# Fitting a nanobody to a mixed hydrophobic and charged surface

A surface that combines nonpolar side chains with charged ones poses two problems at once. A binder must cover the nonpolar groups closely, and it must also compensate any charge or backbone group that it shields from water. The surface considered here, formed largely of helices and loops, belongs to an ImmA/IrrE family metallo-endopeptidase from Corynebacterium argentoratense. The binder is a 114-residue nanobody. All structures and binding effects are computed, not measured.

Target sequence: MVPRMKRVGVMTTISSPELEAAAQDLGVRIISHTGGRRGYYDEKTRTISLRTDLEGRYYRCTLAHELGHAIFGHDRCNDAHYERKADEWAAGILISASAYQFEETVHGPNRSIIAYNLDVTEHMLSVWLDIVQRKGLLPVV

Starting nanobody: QVQLVESGGGLVQAEGSLRLSCLVSGDIFSTATLGWYRQAPGKQREFVARINSDGNTRYADSVRGRFTISKDNSKKTLYLQMGSLQPEDTAVYYCRLIEMLGYWGQGTQVTVSS

The predicted pose of the binder on its target:
Amino acid sequence: MVPRMKRVGVMTTISSPELEAAAQDLGVRIISHTGGRRGYYDEKTRTISLRTDLEGRYYRCTLAHELGHAIFGHDRCNDAHYERKADEWAAGILISASAYQFEETVHGPNRSIIAYNLDVTEHMLSVWLDIVQRKGLLPVV
Amino acid sequence: QVQLVESGGGLVQAEGSLRLSCLVSGDIFSTATLGWYRQAPGKQREFVARINSDGNTRYADSVRGRFTISKDNSKKTLYLQMGSLQPEDTAVYYCRLIEMLGYWGQGTQVTVSS
């Protein structure tokens, strides 16, 4: 379970500036790079690097994913368990159950529209949906 | 709801030892990633040590070999055994449920005199 501040009258999800502030609170540096992977995390230097061309939901989701690596102290690249854990943590802080339920009610189970409206990538929404189904965190009716 | 209560801080002389404790309320103790962070005056908070649900530990380079993190699931208590303390270890030490962004305990002050 990942705590998030919930504001009255507004469905609140963690913003990119809030993710950056959380990295600072944890002593994690954020730098950038050109080309290659969207992002990576280096545990030895406690540094997140994000590709310079990321904007909008791609920046937000990539930053959350790399912050997940930092939180769990992941020290190897290309580890599938580490990648899954970082994705699952990121999905939990980026997507609220109430926001998803609202979007599904209004638009039906159209993942592209829902992901767009939740300001996340379709991959991240898929991760979140897998968690919810596996753990029963939402009524799936 | 999770509550974290740190204790065991105090004043200690260089090369001394101290053990910090953190009582964690809630059902998630045994499955969570728990850790210690510290903040020296005028500095950003820094990672000290963590222990995950499998018992795997990781330490900051500055404390490796001197500090030992451990936990007791039956007492829902996280520990940090600190040895060979130096003045640069002076800080407020925070117990953390690491996955909970923005959630910090009150901390416990450790002061190491030369």
């Amino acid at each position: 379970m990942v705590p998030r501040m919930k504001r009255v009258g507004v469905m609140t999800t963690i913003s990119s500036p809030e993710l950056e502030a959380a990295a600072q609170d944890l002593g994690v540096r954020i730098i950038s790079h050109t080309g290659g992977r969207r992002g990576y995390y280096d545990e030895k230097t406690r540094t997140i690097s994000l590709r310079t061309d990321l904007e909008g939901r791609y920046y937000r989701c990539t930053l959350a994913h790399e912050l997940g690596h930092a939180i769990f102290g992941h020290d190897r690249c290309n580890d599938a368990h580490y990648e899954r854990k970082a994705d699952e943590w990121a999905a939990g802080i980026l997507i609220s159950a109430s926001a998803y339920q609202f979007e599904e009610t209004v638009h039906g189970p159209n993942r592209s529209i829902i992901a767009y409206n939740l300001d996340v990538t379709e991959h991240m929404l898929s991760v979140w949906l897998d968690i919810v189904q596996r753990k029963g965190l939402l009524p799936v009716v | 709801q999770v509550q974290l209560v740190e204790s065991g801080g105090g004043l200690v002389q260089a090369e001394g030892s101290l053990r910090l404790s953190c009582l964690v309320s809630g059902d998630i103790f045994s499955t969570a990633t728990l850790g210690w962070y510290r903040q020296a005056p005028g500095k950003q908070r820094e990672f000290v040590a963590r222990i995950n649900s499998d018992g795997n530990t990781r330490y900051a380079d500055s404390v490796r070999g001197r500090f030992t993190i451990s936990k007791d699931n039956s007492k829902k208590t996280l520990y940090l055994q600190m040895g060979s303390l130096q003045p640069e270890d002076t800080a407020v030490y925070y117990c953390r449920l690491i996955e909970m962004l923005g959630y910090w305990g009150q901390g416990t002050q450790v002061t190491v005199s030369s």

Numbering is sequential along each chain and follows no antibody convention. Mutations are always in the binder, and each variant is compared with its parent, the best design up to that point.

In the starting model, the binder's CDR3 loop lies against the target's helices: I98 touches target I71, E99 meets target W89, and L101 rests on target A22 and W89. In CDR2, R58 forms salt bridges with target E43 and D75. Framework residues Y37, F47 and W104 contact target L26, R46 and D25, respectively.

## 1. R96K+E99Y

For the binder in complex with the target, R96K+E99Y is predicted to be an affinity-reducing change. In the parent's CDR3, R96 only grazes target L26, whereas E99 lies against target W89 and makes a backbone hydrogen bond to it. A bulky tyrosine might disturb that fit, but the variant cannot be placed reliably, and neither mutation can be blamed alone. The parent is kept.

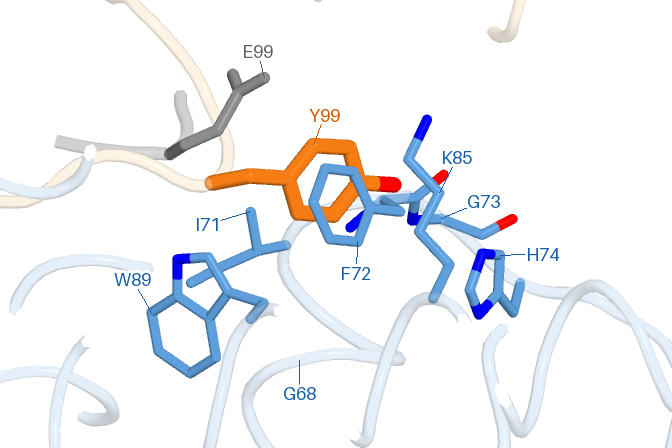
E99Y laid onto the parent's pose near target I71, F72 and W89, with the old side chain gray, the new one orange and target residues blue. The close-ups each come from a single predicted structure, whose polar contacts are dashed; the description keeps to bonds found in a majority of the models.

## 2. L101F

In the presence of L101F, predicted binding appears diminished. The parent's leucine sits against target A22 and W89. Phenylalanine is also hydrophobic, but its flat, rigid ring may suit this space less well. No dependable pose emerges, and leucine stays.

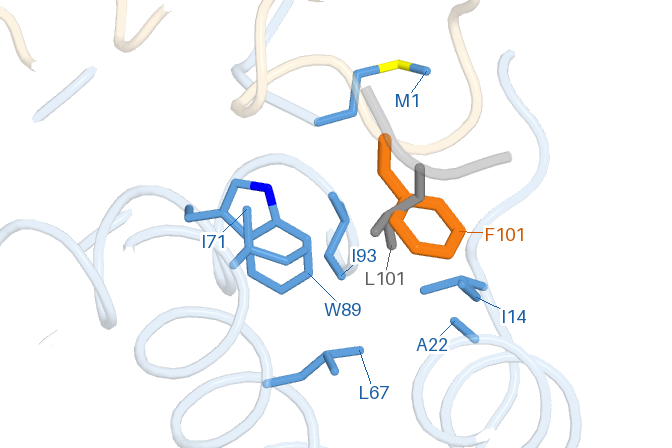
L101F near target A22, I71 and W89.

## 3. R50F

What is modeled here is R50F, and it appears to impair binding. Binder R50, in CDR2, barely reaches target F72 and G73, so its direct contacts explain little of the loss. The variant's orientation is uncertain, and arginine is retained.

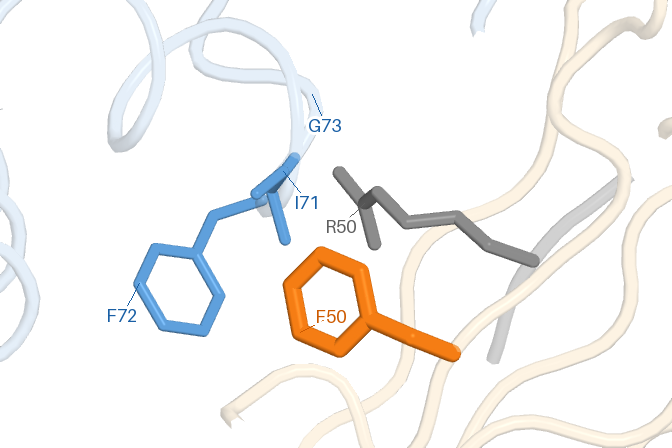
R50F beside target I71, F72 and G73.

## 4. L101V

The L101V variant is predicted to reduce affinity. Valine is shorter than leucine and may fail to reach both target A22 and W89, although no reliable pose confirms this. With a larger and a smaller hydrophobe both disfavored, shape seems to matter as well as polarity. The parent is unchanged.

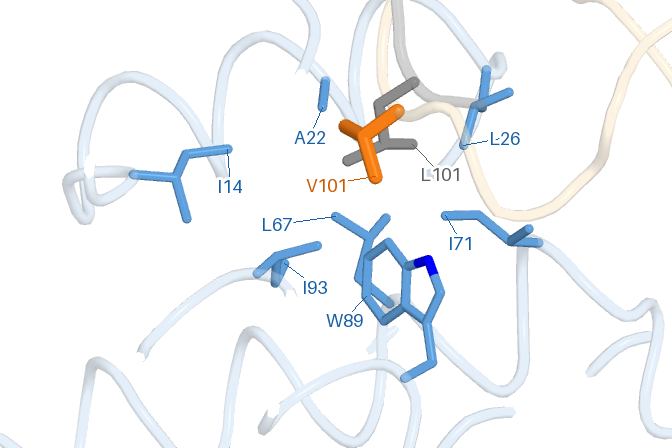
L101V near target A22, L26 and W89.

## 5. G102R

With G102R, predicted binding appears greatly enhanced. The CDR3 glycine makes no lasting contact. Arginine forms a salt bridge with target E18, hydrogen bonds to the backbone of target T12 and T13, and lies against target I14. Its long chain and positive, hydrogen-donating tip plausibly suit a place where an acid and exposed backbone lie together.

The binder also shifts. Its F47 replaces Y37 against target L26, W104 leaves target D25, and R58 stops packing on target E43 and settles against the like-charged target R46. This variant becomes the parent.

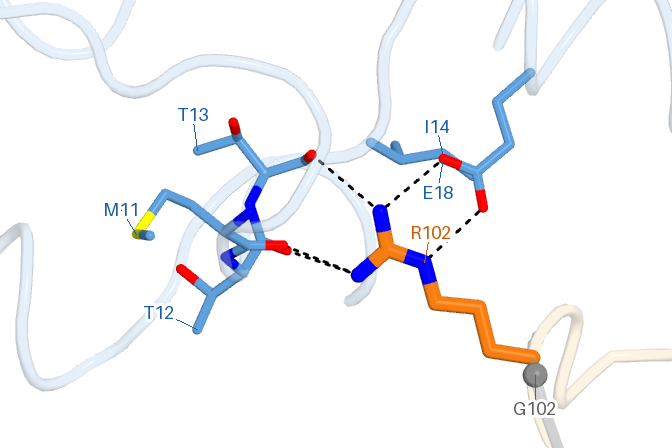
G102R near target T12, T13, I14 and E18, with the old binder laid onto the new pose.

## 6. L101R+R102H

In the model, L101R+R102H appears to impair binding severely. It puts a charge where leucine meets target A22 and W89, and replaces the arginine paired with target E18 by a shorter, mostly neutral histidine. Either could be costly, and no credible pose is obtained. The parent stands.

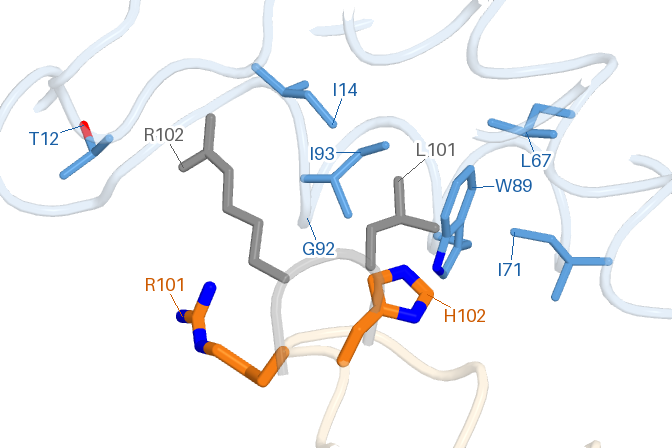
L101R+R102H laid onto the parent's pose near target T12, I14 and W89.

## 7. R58N

R58N is predicted to be a strongly affinity-reducing change. Asparagine removes the like-charge pairing with target R46, still touches that residue, and hydrogen bonds to target E43. These contacts look favorable and do not explain the result. Relieving a repulsion is evidently not enough, and R58 remains.

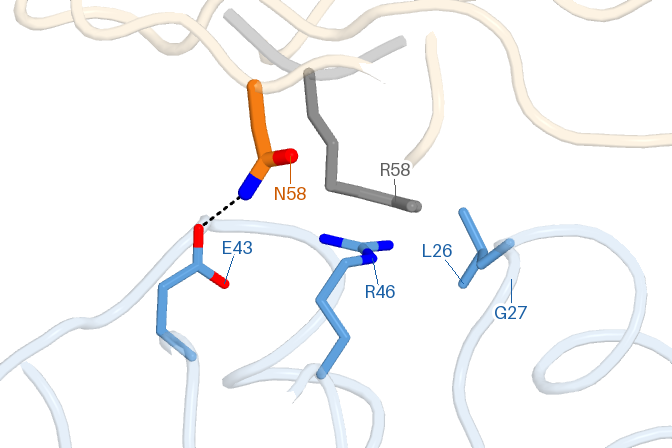
R58N near target E43 and R46.

## 8. R50M+I98N

In the presence of R50M+I98N, modeled binding appears diminished. In this parent, R50 forms a salt bridge with target E43, which methionine exchanges for contact with target G73. Binder I98 touches target L26 and I71, whereas asparagine keeps only I71 and adds a hydrogen bond to its backbone.

The pose moves, and among other changes binder T33 leaves target I71 and binder N52 loses its bond to the backbone of target F72. The lost ion pair and reduced nonpolar cover may both contribute. Neither mutation is kept.

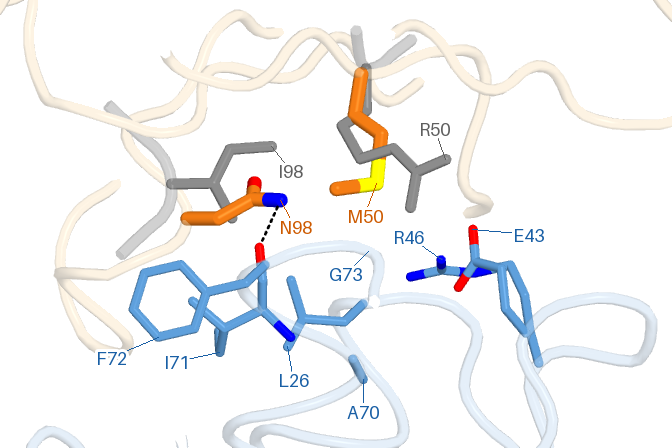
R50M+I98N near target L26, E43, I71 and G73.

## 9. R58Q+L101E

Modeling R58Q+L101E suggests that it greatly impairs binding, and the pose is unresolved. Glutamine removes the charge beside target R46, while glutamate introduces one where leucine covers target A22 and W89. Burying a carboxylate there would be expensive, though this pair does not isolate that cost. The parent is retained.

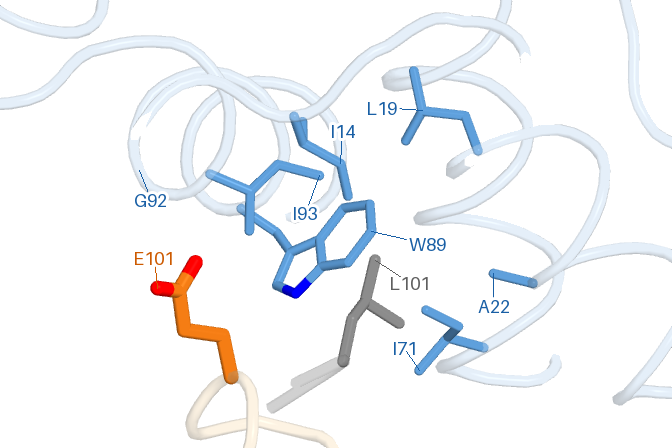
L101E laid onto the parent's pose near target I14, A22 and W89.

## 10. R58K+I98L

R58K+I98L is predicted to be roughly affinity-neutral. Lysine still lies against target R46, without the close approach of like charges. Leucine keeps target L26 but loses I71. Elsewhere, binder Y37 takes over target L26 from F47, and binder R102 loses target T12 and I14. Gains and losses may cancel, and the parent stays.

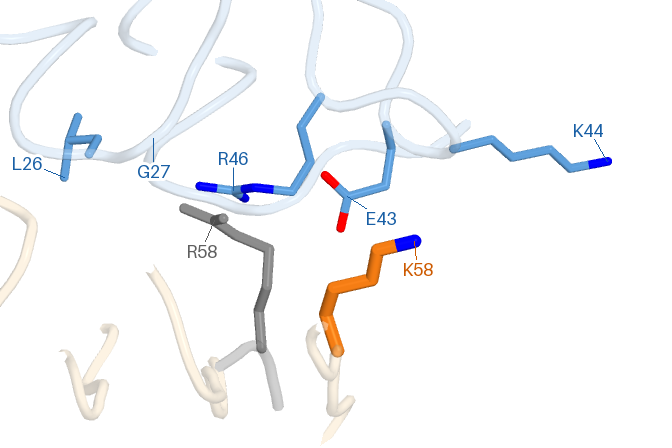
R58K near target E43, K44 and R46.

## 11. R58I+E99M

With R58I+E99M, predicted binding appears sharply diminished. Both residues become nonpolar, one beside target R46 and the other where glutamate touches target F72 and W89. Methionine might seem suited to aromatic neighbors, but the variant has no trustworthy pose and the cause remains open. It is set aside.

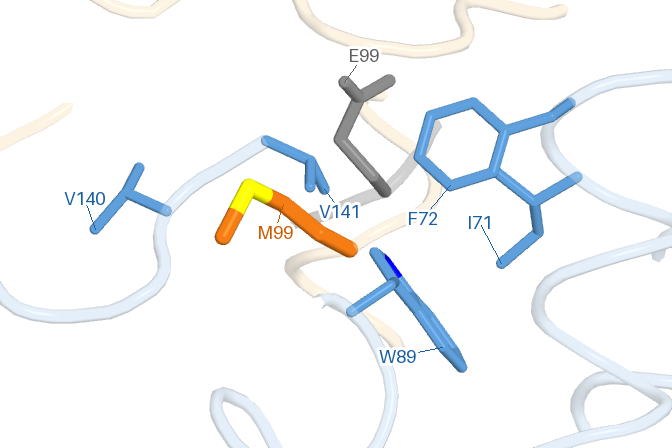
E99M near target I71, F72 and W89.

## 12. D54L+R102T

The modeled pair D54L+R102T appears to impair binding heavily. Binder D54, in CDR2, only brushes target Y82, whereas R102 engages target T12, T13, I14 and E18. A short, uncharged threonine cannot make the salt bridge and is the likelier cause, though the pose is uncertain and the mutations are not separated. The parent is kept.

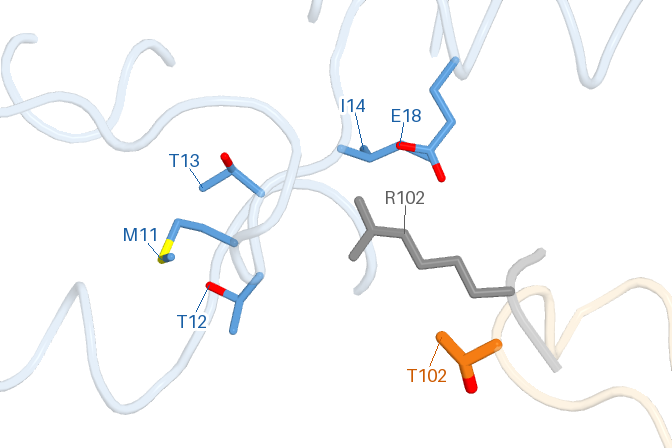
R102T laid onto the parent's pose near target T12, T13, I14 and E18.

## 13. T33S+R58K

T33S+R58K is predicted to lower affinity greatly. Serine removes a methyl group from the CDR1 residue touching target I71, and lysine preserves the charge near target R46. The parent's contacts do not explain so large a response to conservative mutations, and the variant cannot be positioned with confidence. It is not carried forward.

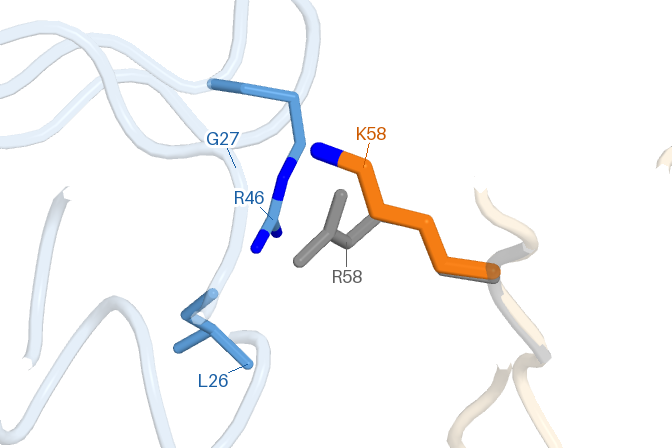
R58K laid onto the parent's pose near target L26, G27 and R46.

## 14. I28V

In the presence of I28V, predicted binding appears essentially unaffected. Neither side chain at this CDR1 position makes persistent contact with the target, which fits the lack of effect. Isoleucine stays.

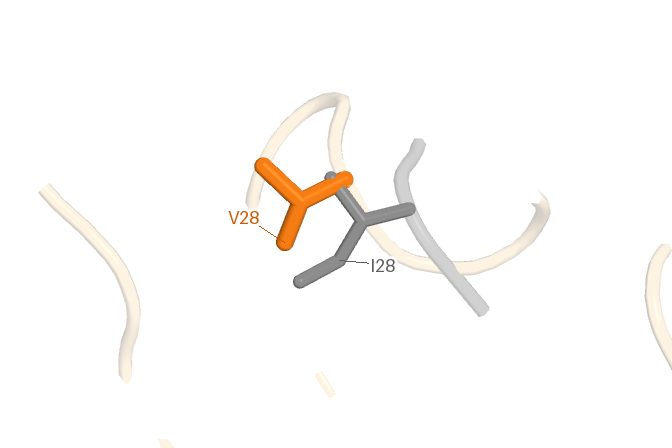
I28V, with no target residue close enough to be drawn.

## 15. R58L+E99Q

What is modeled in this case is R58L+E99Q, and it appears to enhance binding. Leucine keeps the contact with target R46 without bringing a second positive charge. Glutamine preserves glutamate's shape, its contacts with target F72 and W89, and the backbone hydrogen bond to W89. Binder T33 also gains a hydrogen bond to the backbone of target I71.

Neutral residues may be easier to bury at these positions, but the earlier losses with asparagine and with isoleucine plus methionine show that neutrality is insufficient. The credit belongs to the pair, which becomes the parent.

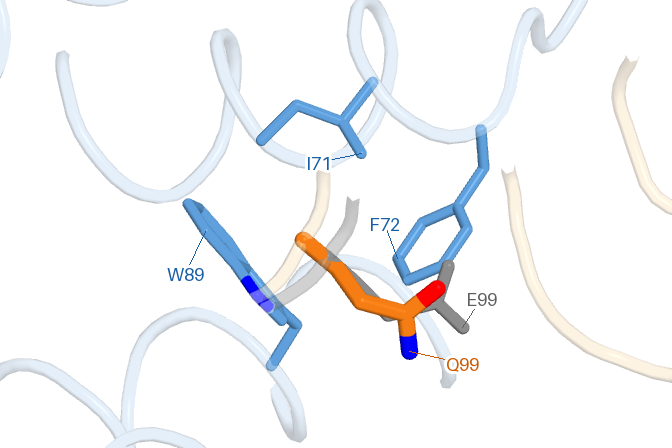
E99Q beside target I71, F72 and W89.

## 16. D54G+Y103R

D54G+Y103R is computed to be about affinity-neutral. Glycine gives up a marginal contact with target Y82, and binder position 103 has no steady partner as either tyrosine or arginine. Both appear peripheral, and the parent is unchanged.

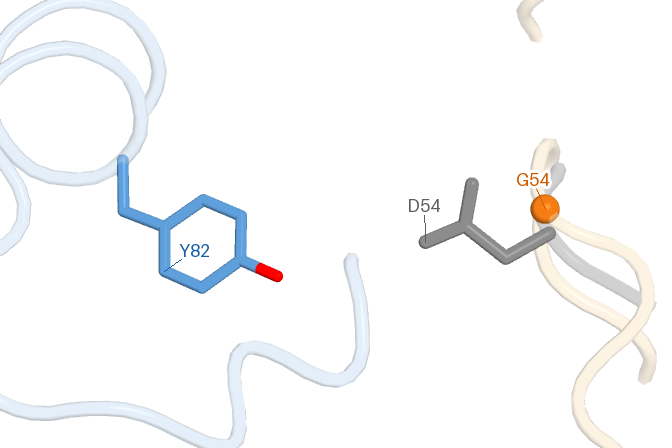
D54G near target Y82.

## 17. T33S

With T33S alone, predicted binding appears enhanced. Serine keeps threonine's contact and hydrogen bond with target I71 and also touches target F72. Binder R50 gains a bond to the backbone of target A70, while binder R102 loses contact with target I14.

Removing the methyl group may allow a closer fit in this parent. The same mutation fares badly alongside R58K in variant 13, so any benefit seems to depend on context. This variant becomes the parent.

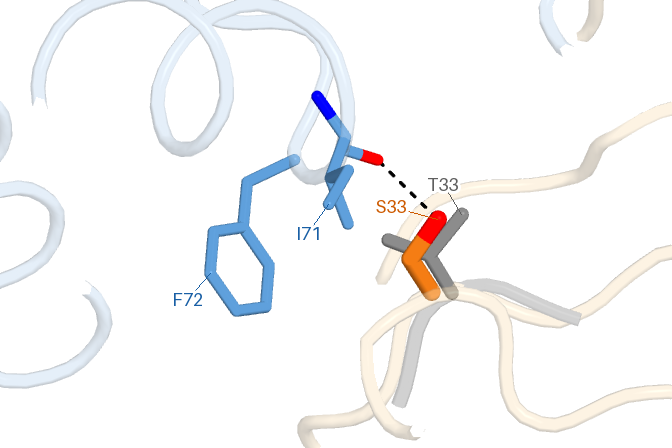
T33S beside target I71 and F72.

## 18. L58N

When L58N is modeled, it appears to impair binding. Asparagine still touches target R46, and binder R50 gains a bond to the backbone of target I71. However, binder T31 loses a backbone hydrogen bond to target K85, and binder S33 leaves target F72. Asparagine is now disfavored against both arginine and leucine, perhaps because it offers less hydrocarbon to the aliphatic stem of target R46. Leucine is retained.

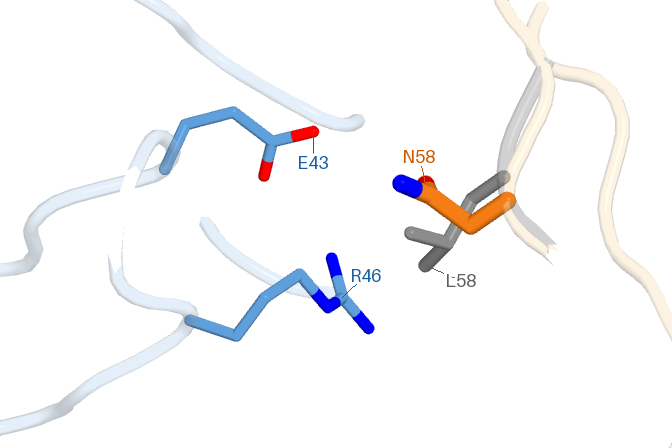
L58N near target E43 and R46.

## What this target asks of a binder

The best design is variant 17, which carries T33S+R58L+E99Q+G102R. It is predicted to bind far better than the starting nanobody, with a confidently modeled interface.

Final sequence: QVQLVESGGGLVQAEGSLRLSCLVSGDIFSTASLGWYRQAPGKQREFVARINSDGNTLYADSVRGRFTISKDNSKKTLYLQMGSLQPEDTAVYYCRLIQMLRYWGQGTQVTVSS

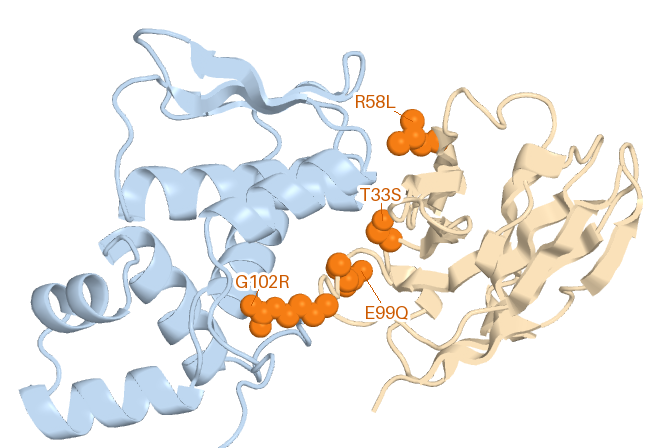
The final complex, with the target pale blue, the binder pale orange and the side chains that differ from the start shown as orange spheres.

In CDR3, the predictions favor arginine at 102, where it pairs with target E18 and bonds to the backbone of target T12. Beside it they favor leucine at 101, against target I14, A22 and W89. An aliphatic residue at 98 covers target L26 and I71, and glutamine at 99 lies on target F72 and W89. Framework Y37 and F47 extend the interface to target D25 and L26.

The target's backbone at A70, I71 and F72 is met by hydrogen bonds from binder R50, S33 and N52, respectively, while binder T31 bonds to target K85. Here the models favor a small hydroxyl residue at 33, provided its neighbors suit it, and arginine at 50 opposite target E43. Leucine at 58, adopted together with Q99, suits target R46.

The predictions discourage resizing L101 or replacing R50 with phenylalanine, and they disfavor asparagine at 58. Charge at 101, shorter residues at 102 and asparagine at 98 also look unfavorable, although each is seen only in double mutants. The changes examined at binder positions 28, 54 and 103 suggest little to gain there.